The target is a bacterial protein of the thioredoxin family. Its sequence is: MSPRSASRNTAPTGSQPAGERPPPIEVLWWEGCPSTERLLPVLRELLDELGLDFEATVRLREVKSDAEAEREKFAGSPTIRVRGREFQESGGPYRLTCRLYRLPDGRPSPLPDRDELKEFIAAELGASTSPHSNGGDDP

The binding site is mostly loops: W30 to C33, K64, S77 and P78, R95 to L100, and P110. Helices contribute P34, S35, R38 and D66.

The binder is a nanobody, numbered sequentially along the chain rather than by an antibody scheme. It starts as: QVQLVESGGGLVQAGGSLRLSCAASGITFEDNVMAWYRQDPGKQRALVARITIKGSTNYDDSVKGRFTISRDNAKNTVHLQMNSLKPEDTAVYYCNAFDGFVHVEYWGQGTQVTVSS

Computed backbone of the complex, before any changes:
């Protein structure tokens, strides 16, 4: 029985570590849905406020078929993942479609609430900006 | 009050061609992704071709190179040009519209296509 728990030799599974990782934010999208084009300017602004470079932080991944949507667990455009965690995970069905996000007041929207998305990104990436400290008079 | 009305189905010999048309009313046509589905007896409807609001297309592998979907936003119509037809293409063909802004899907009543050997 080979020791699969041989910790010292489990690191190399093939090529050398490149030292570069996939960007931490992935936006999965489908061309048939207009929402992603509207998301990107908002996301770029949010990342600027967080001191993050959009091109270094965000990877756009087009989903082109229902089979791919199933494999990627793509419940609709846009799907936003930060280090693999999905903002407002819907759970399916997985197919080429548009999705809705729930706003803080409960209304549906084709786009996430800006402040909720910013807070999610900051939390998942380890905030390097002004924290939401107290919730005093000014949020 | 939404209506999708298909036309152009019928009987054709293998190797022949048909052009399906779907006239839409009661929707904002340019905001809808349009598609053709087909249903074999005893099976669920399956996507044949899709055309987005920007004109990009998806085709089932079995029809690529033989079928062409197109849309005319001025006339509120979507078409399926079906060439090199095979007996396996025999099915009821349905027009489908998907409004991604309100997440609503509409269906026509279908048109029969029969391809004889």
């Amino acid at each position: 029985m080979s020791p699969r728990s041989a910790s010292r030799n489990t690191a190399p599974t093939g090529s050398q570590p490149a030292g570069e990782r996939p960007p931490p934010i992935e936006v999965l999208w489908w061309e048939g849905c207009p929402s992603t084009e509207r998301l990107l300017p908002v996301l770029r602004e949010l990342l600027d406020e967080l001191g993050l470079d959009f091109e270094a932080t965000v990877r756009l991944r087009e989903v082109k078929s229902d089979a791919e949507a199933e494999r990627e667990k793509f419940a609709g455009s846009p799907t936003i993942r930060v280090r693999g965690r999905e903002f407002q995970e819907s759970g399916g069905p997985y197919r080429l479609t548009c999705r809705l996000y729930r706003l803080p007041d409960g209304r549906p929207s084709p786009l996430p609430d800006r402040d909720e998305l910013k807070e999610f990104i900051a939390a998942e990436l380890g905030a390097s900006t002004s924290p939401h400290s107290n919730g005093g008079d000014d949020p | 009050q939404v209506q999708l009305v298909e036309s152009g189905g019928g009987l054709v010999q293998a190797g022949g061609s048909l052009r399906l048309s779907c006239a839409a009313s009661g929707i904002t046509f340019e905001d809808n992704v349009m598609a053709w589905y087909r249903q074999d007896p005893g099976k669920q409807r399956a996507l044949v071709a899709r055309i987005t609001i920007k004109g990009s297309t998806n085709y089932d592998d079995s029809v690529k190179g033989r079928f062409t979907i197109s849309r005319d936003n001025a006339k509120n119509t979507v078409h399926l040009q079906m060439n090199s037809l095979k007996p396996e293409d025999t099915a009821v063909y349905y027009c489908n519209a998907f409004d991604g802004f309100v997440h609503v899907e509409y269906w026509g009543q279908g048109t029969q296509v029969t391809v004889s050997s």

Its three binding loops, CDR1, CDR2 and CDR3, all reach the target. Each trial makes one mutation in the current lead, the best design so far. Every structure and outcome here is computed, with nothing measured in a lab.

Does V to I at position 33 make a better or a worse binder? A worse one, by prediction. The binder's V33, in CDR1, rests against the target's W30 and G32. With isoleucine, the complex cannot be modelled reliably. The extra carbon may be hard to fit so close to the target's backbone.

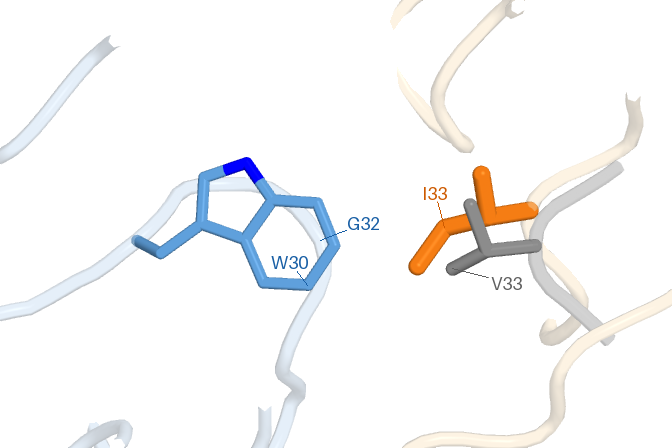
V to I at binder position 33 beside target W30 and G32, with the old side chain gray, the new one orange and the target's residues blue. Here and below, any dashes link polar atoms that lie close in one sampled model; the text counts only contacts that most of the models share.

How does the variant with F to L at position 101 bind compared with the current lead? It is predicted to bind about as well. In CDR3, both side chains lie against the target's P34 and R38, although the binder shifts and its H103 loses touch with target R99. A nonpolar side chain seems to suffice without a ring. The starting design remains the lead.

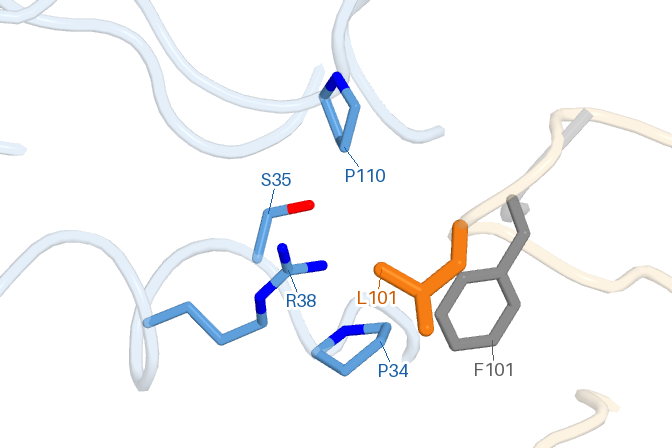
F to L at binder position 101, with target P34, S35, R38 and P110.

Is predicted binding increased, decreased or unchanged by V to N at position 33? Greatly increased. Asparagine keeps valine's contacts with the target's W30 and G32 and adds a hydrogen bond to the G32 backbone. The binder also shifts, bringing its T52 against target E31. Glycine leaves its backbone exposed, and a compact amide is probably well suited to pair with it. This variant becomes the lead.

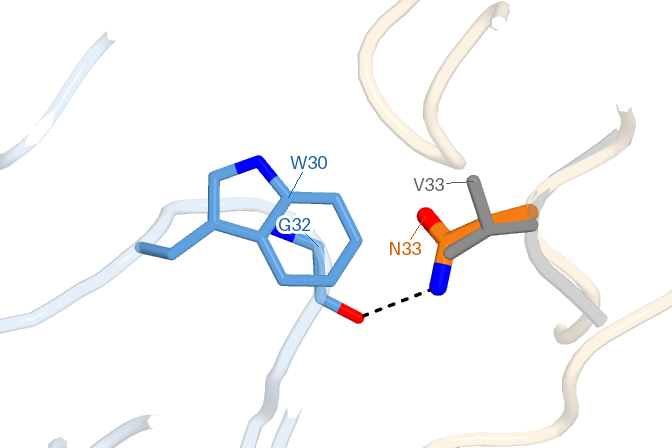
V to N at binder position 33, with target W30 and G32.

What happens to predicted affinity with H to M at position 103? It holds roughly steady. The binder's H103, in CDR3, lies against the target's C98 and L100. Flexible methionine keeps both and reaches R99 and P110 as well, but the wider contact brings no clear benefit. Histidine stays.

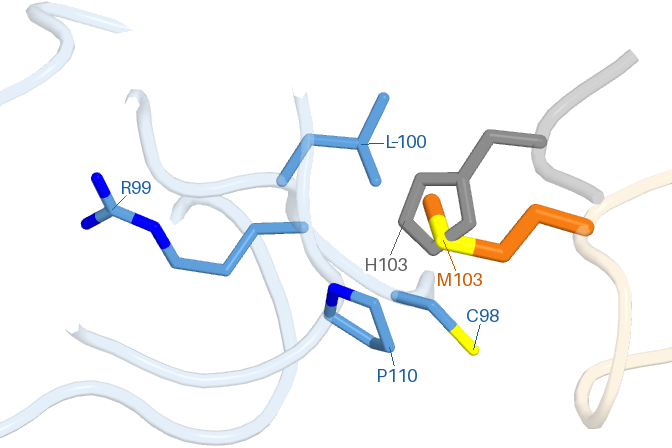
H to M at binder position 103, with target C98, R99, L100 and P110.

How would binding shift with N to D at position 33? It is expected to weaken sharply. The lead's N33 hydrogen-bonds to the target's G32 backbone, whereas the aspartate variant has no dependable modelled placement. Aspartate has nearly the same shape, but it cannot donate a side-chain hydrogen bond and brings a negative charge near target E31. Either could explain the loss.

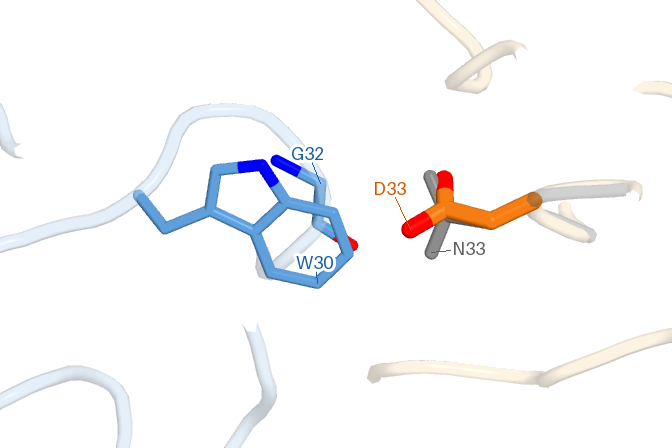
N to D at binder position 33, with the variant laid onto the earlier design's pose and target W30 and G32 drawn.

Is the variant with N to W at position 33 better than the current lead, worse, or the same? Far worse, as modelled. Where asparagine fits against the target's W30 and G32, tryptophan yields no credible complex. Its double ring probably needs more room than this spot offers.

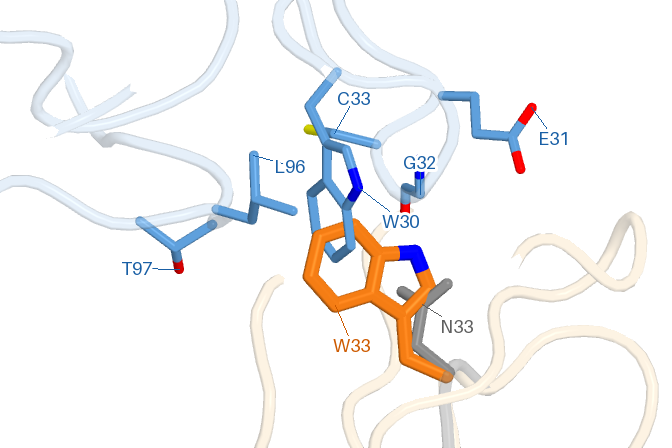
N to W at binder position 33, with the variant laid onto the earlier design's pose and target W30 to C33, L96 and T97 drawn.

Does T to E at position 52 improve or worsen the binder? The prediction is a much worse binder. In CDR2, T52 touches the target's W30 and E31 and hydrogen-bonds to E31. With glutamate, the binder's placement becomes uncertain. Replacing a short hydroxyl side chain with a longer acid likely costs that bond and sets two negative charges side by side.

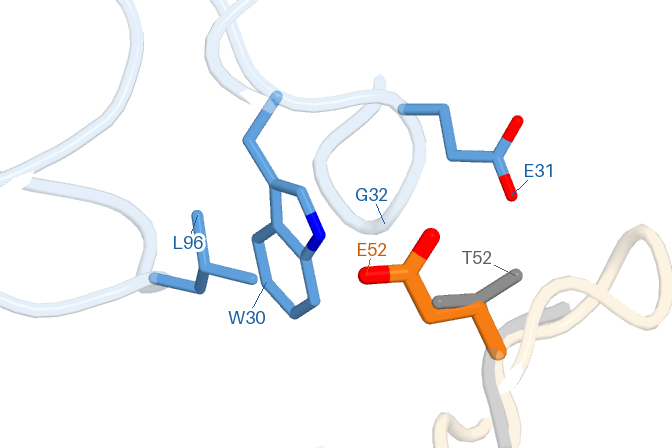
T to E at binder position 52, with the variant laid onto the earlier design's pose and target W30, E31, G32 and L96 drawn.

How does the variant with N to Y at position 58 compare with the current lead? Its predicted binding is far weaker. The binder's N58, in CDR2, hydrogen-bonds to the backbone of target K64, while tyrosine makes no lasting contact. Binder R50 also loses its salt bridge to target D66 and its contact with L96, and binder T52 leaves target W30. Binder F101 gains contact with target R38, but overall the larger residue seems to unsettle CDR2, well beyond one hydrogen bond.

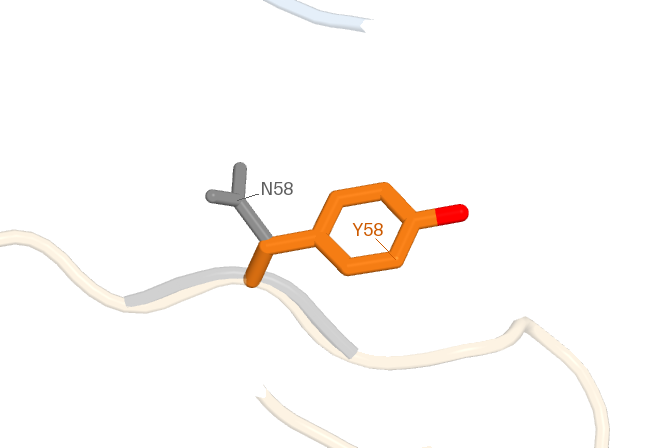
N to Y at binder position 58, with the old binder laid onto the new pose and no target residue close enough to draw.

Does S to A at position 56 raise predicted binding, lower it or leave it alone? It lowers it. In CDR2, S56 hydrogen-bonds to the target's E31. Alanine still touches E31 and bonds to it through the backbone, but binder K54 loses its contact there. The serine hydroxyl appears to be a better partner for this acidic residue than a methyl group.

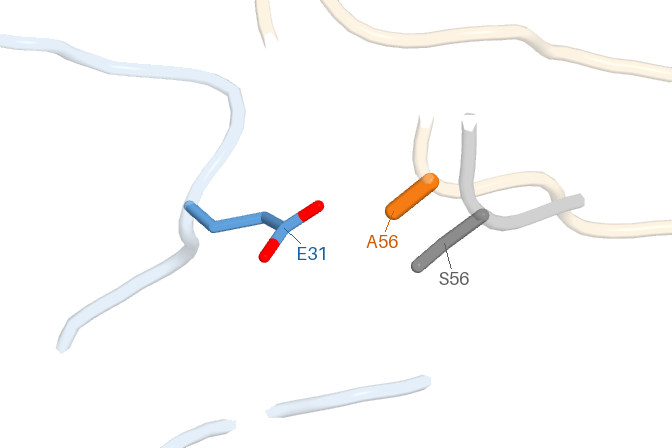
S to A at binder position 56, with target E31.

How does predicted affinity respond to G to F at position 100? It falls steeply. The binder's G100, in CDR3, only grazes the target's G32, P34 and C98, and the phenylalanine variant gives no trustworthy complex. Light contact need not mean spare room: glycine may be what lets the loop come this close.

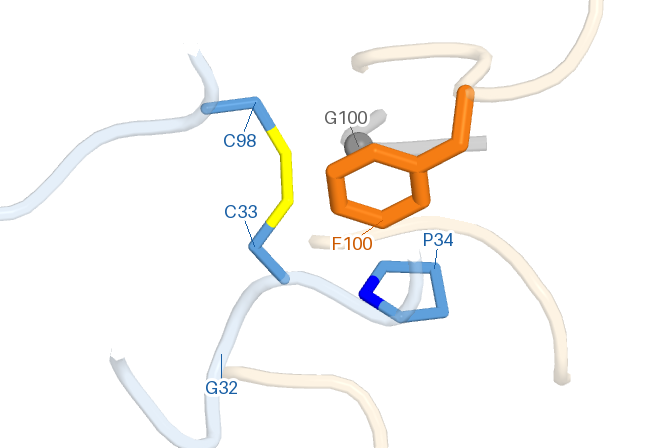
G to F at binder position 100, with target G32, C33, P34 and C98.

What would N to T at position 33 do to binding? It would probably weaken it greatly. The lead's contacts with target W30 and G32 give way to a complex that cannot be placed with confidence. Threonine is small and polar, but it branches near the backbone and its hydroxyl may not reach where the amide does. Polarity alone does not seem to be enough.

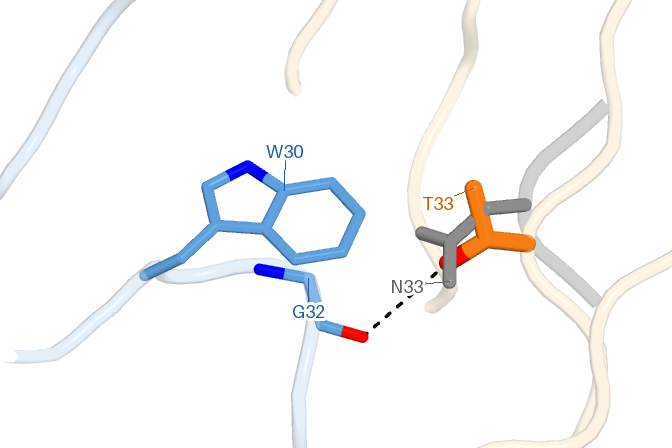
N to T at binder position 33, with target W30 and G32.

Is G to P at position 100 better, worse or the same for binding? Much worse, the prediction says. Proline turns glycine's light touch into firmer contact with the target's P34. However, the binder's N33 and F98 lose target W30, and its T52 no longer rests against E31. The rigid ring may reshape CDR3 and disturb its neighbours. Together with the phenylalanine result, this suggests that the position needs glycine's small size or flexibility.

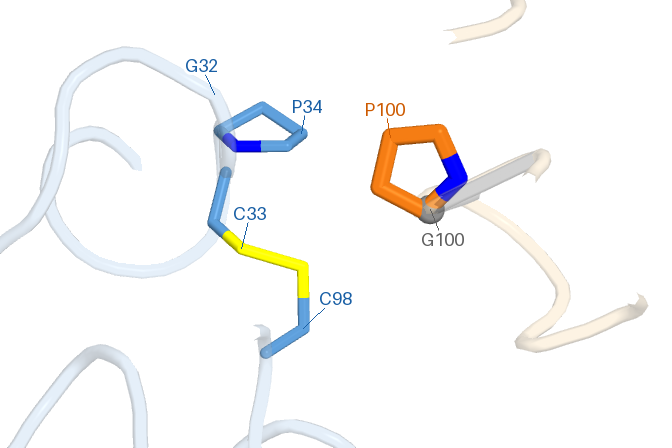
G to P at binder position 100, with the old binder laid onto the new pose and target G32, C33, P34 and C98 drawn.

Would I to L at position 53 give a better or a worse binder? A better one, as computed. In CDR2, isoleucine lies against the target's G32, while leucine meets P34 instead. Binder H103 also gains a hydrogen bond to target S35. The two side chains are equal in size, so leucine's more distant branch point may suit the nonpolar proline ring. This variant takes over as the lead.

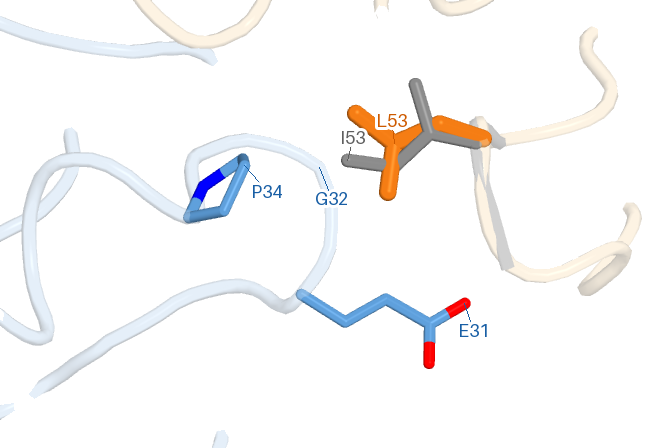
I to L at binder position 53, with target E31, G32 and P34.

How does F to L at position 101 fare against this updated lead? Predicted binding is again about the same. Both side chains rest on the target's P34, which seems to accept either nonpolar shape. Phenylalanine is kept.

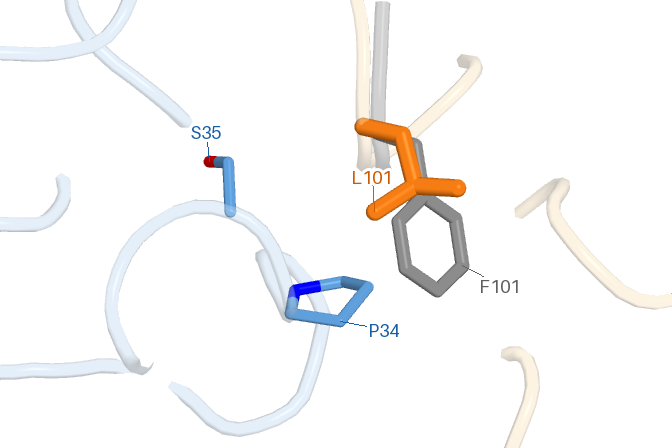
F to L at binder position 101, with target P34 and S35.

Is predicted binding increased, decreased or unchanged with F to L at position 98? Increased. The binder's F98, in CDR3, touches the target's C98, and leucine touches both T97 and C98. The smaller side chain may settle more closely along this loop. Binder N58 loses its hydrogen bond to the target's K64 backbone, so that bond appears dispensable. The mutation is carried forward.

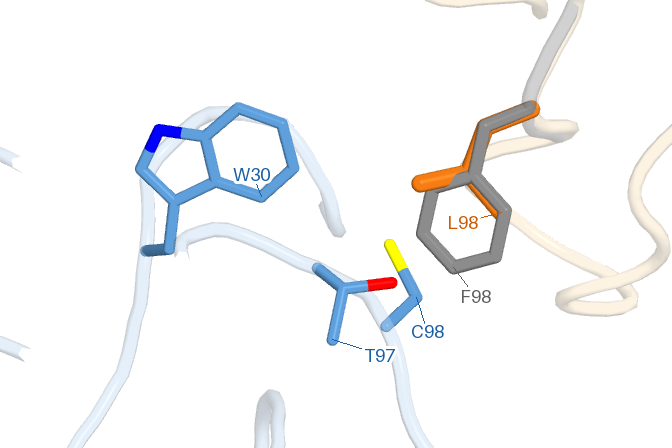
F to L at binder position 98, with the old binder laid onto the new pose and target W30, T97 and C98 drawn.

The best design overall combines V to N at position 33, I to L at position 53 and F to L at position 98. It is predicted to bind far better than the starting design, with a confidently modelled interface. Its sequence is: QVQLVESGGGLVQAGGSLRLSCAASGITFEDNNMAWYRQDPGKQRALVARITLKGSTNYDDSVKGRFTISRDNAKNTVHLQMNSLKPEDTAVYYCNALDGFVHVEYWGQGTQVTVSS

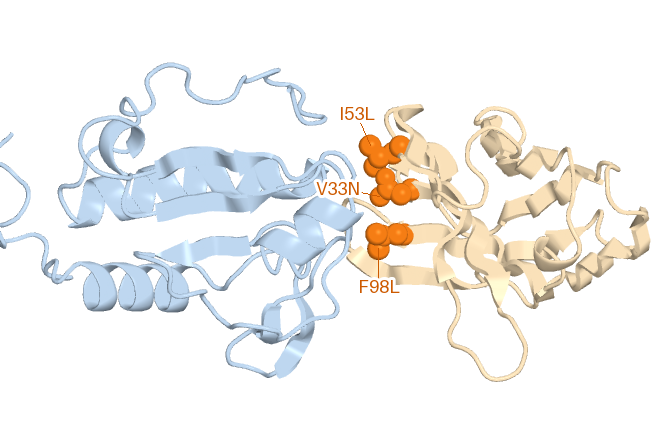
The whole final complex, with the target pale blue, the binder pale orange and the side chains that differ from the start as orange spheres.

The predictions favor a close fit around the target's W30 to S35. At binder position 33 they favor asparagine, which touches W30 and bonds to the G32 backbone. Target E31 suits the small hydroxyl side chains of binder T52 and S56. Target P34 suits nonpolar partners: leucine at binder position 53, and phenylalanine or leucine at 101. Glycine is preferred at binder position 100, whose backbone hydrogen-bonds to target S35 in the final model.

Along the target's R95 to L100 loop, the predictions favor leucine at binder position 98, and histidine and methionine were comparable at 103 when tested. Binder R50 and E105 form salt bridges with target D66 and R95 respectively, though neither was mutated to test its worth.

The predictions argue against acids at binder positions 33 and 52, bulky or beta-branched residues at 33, alanine at 56, tyrosine at 58, and phenylalanine or proline at 100. They favor side chains of modest size, with hydrogen-bond donors placed to meet the target's exposed backbone and E31.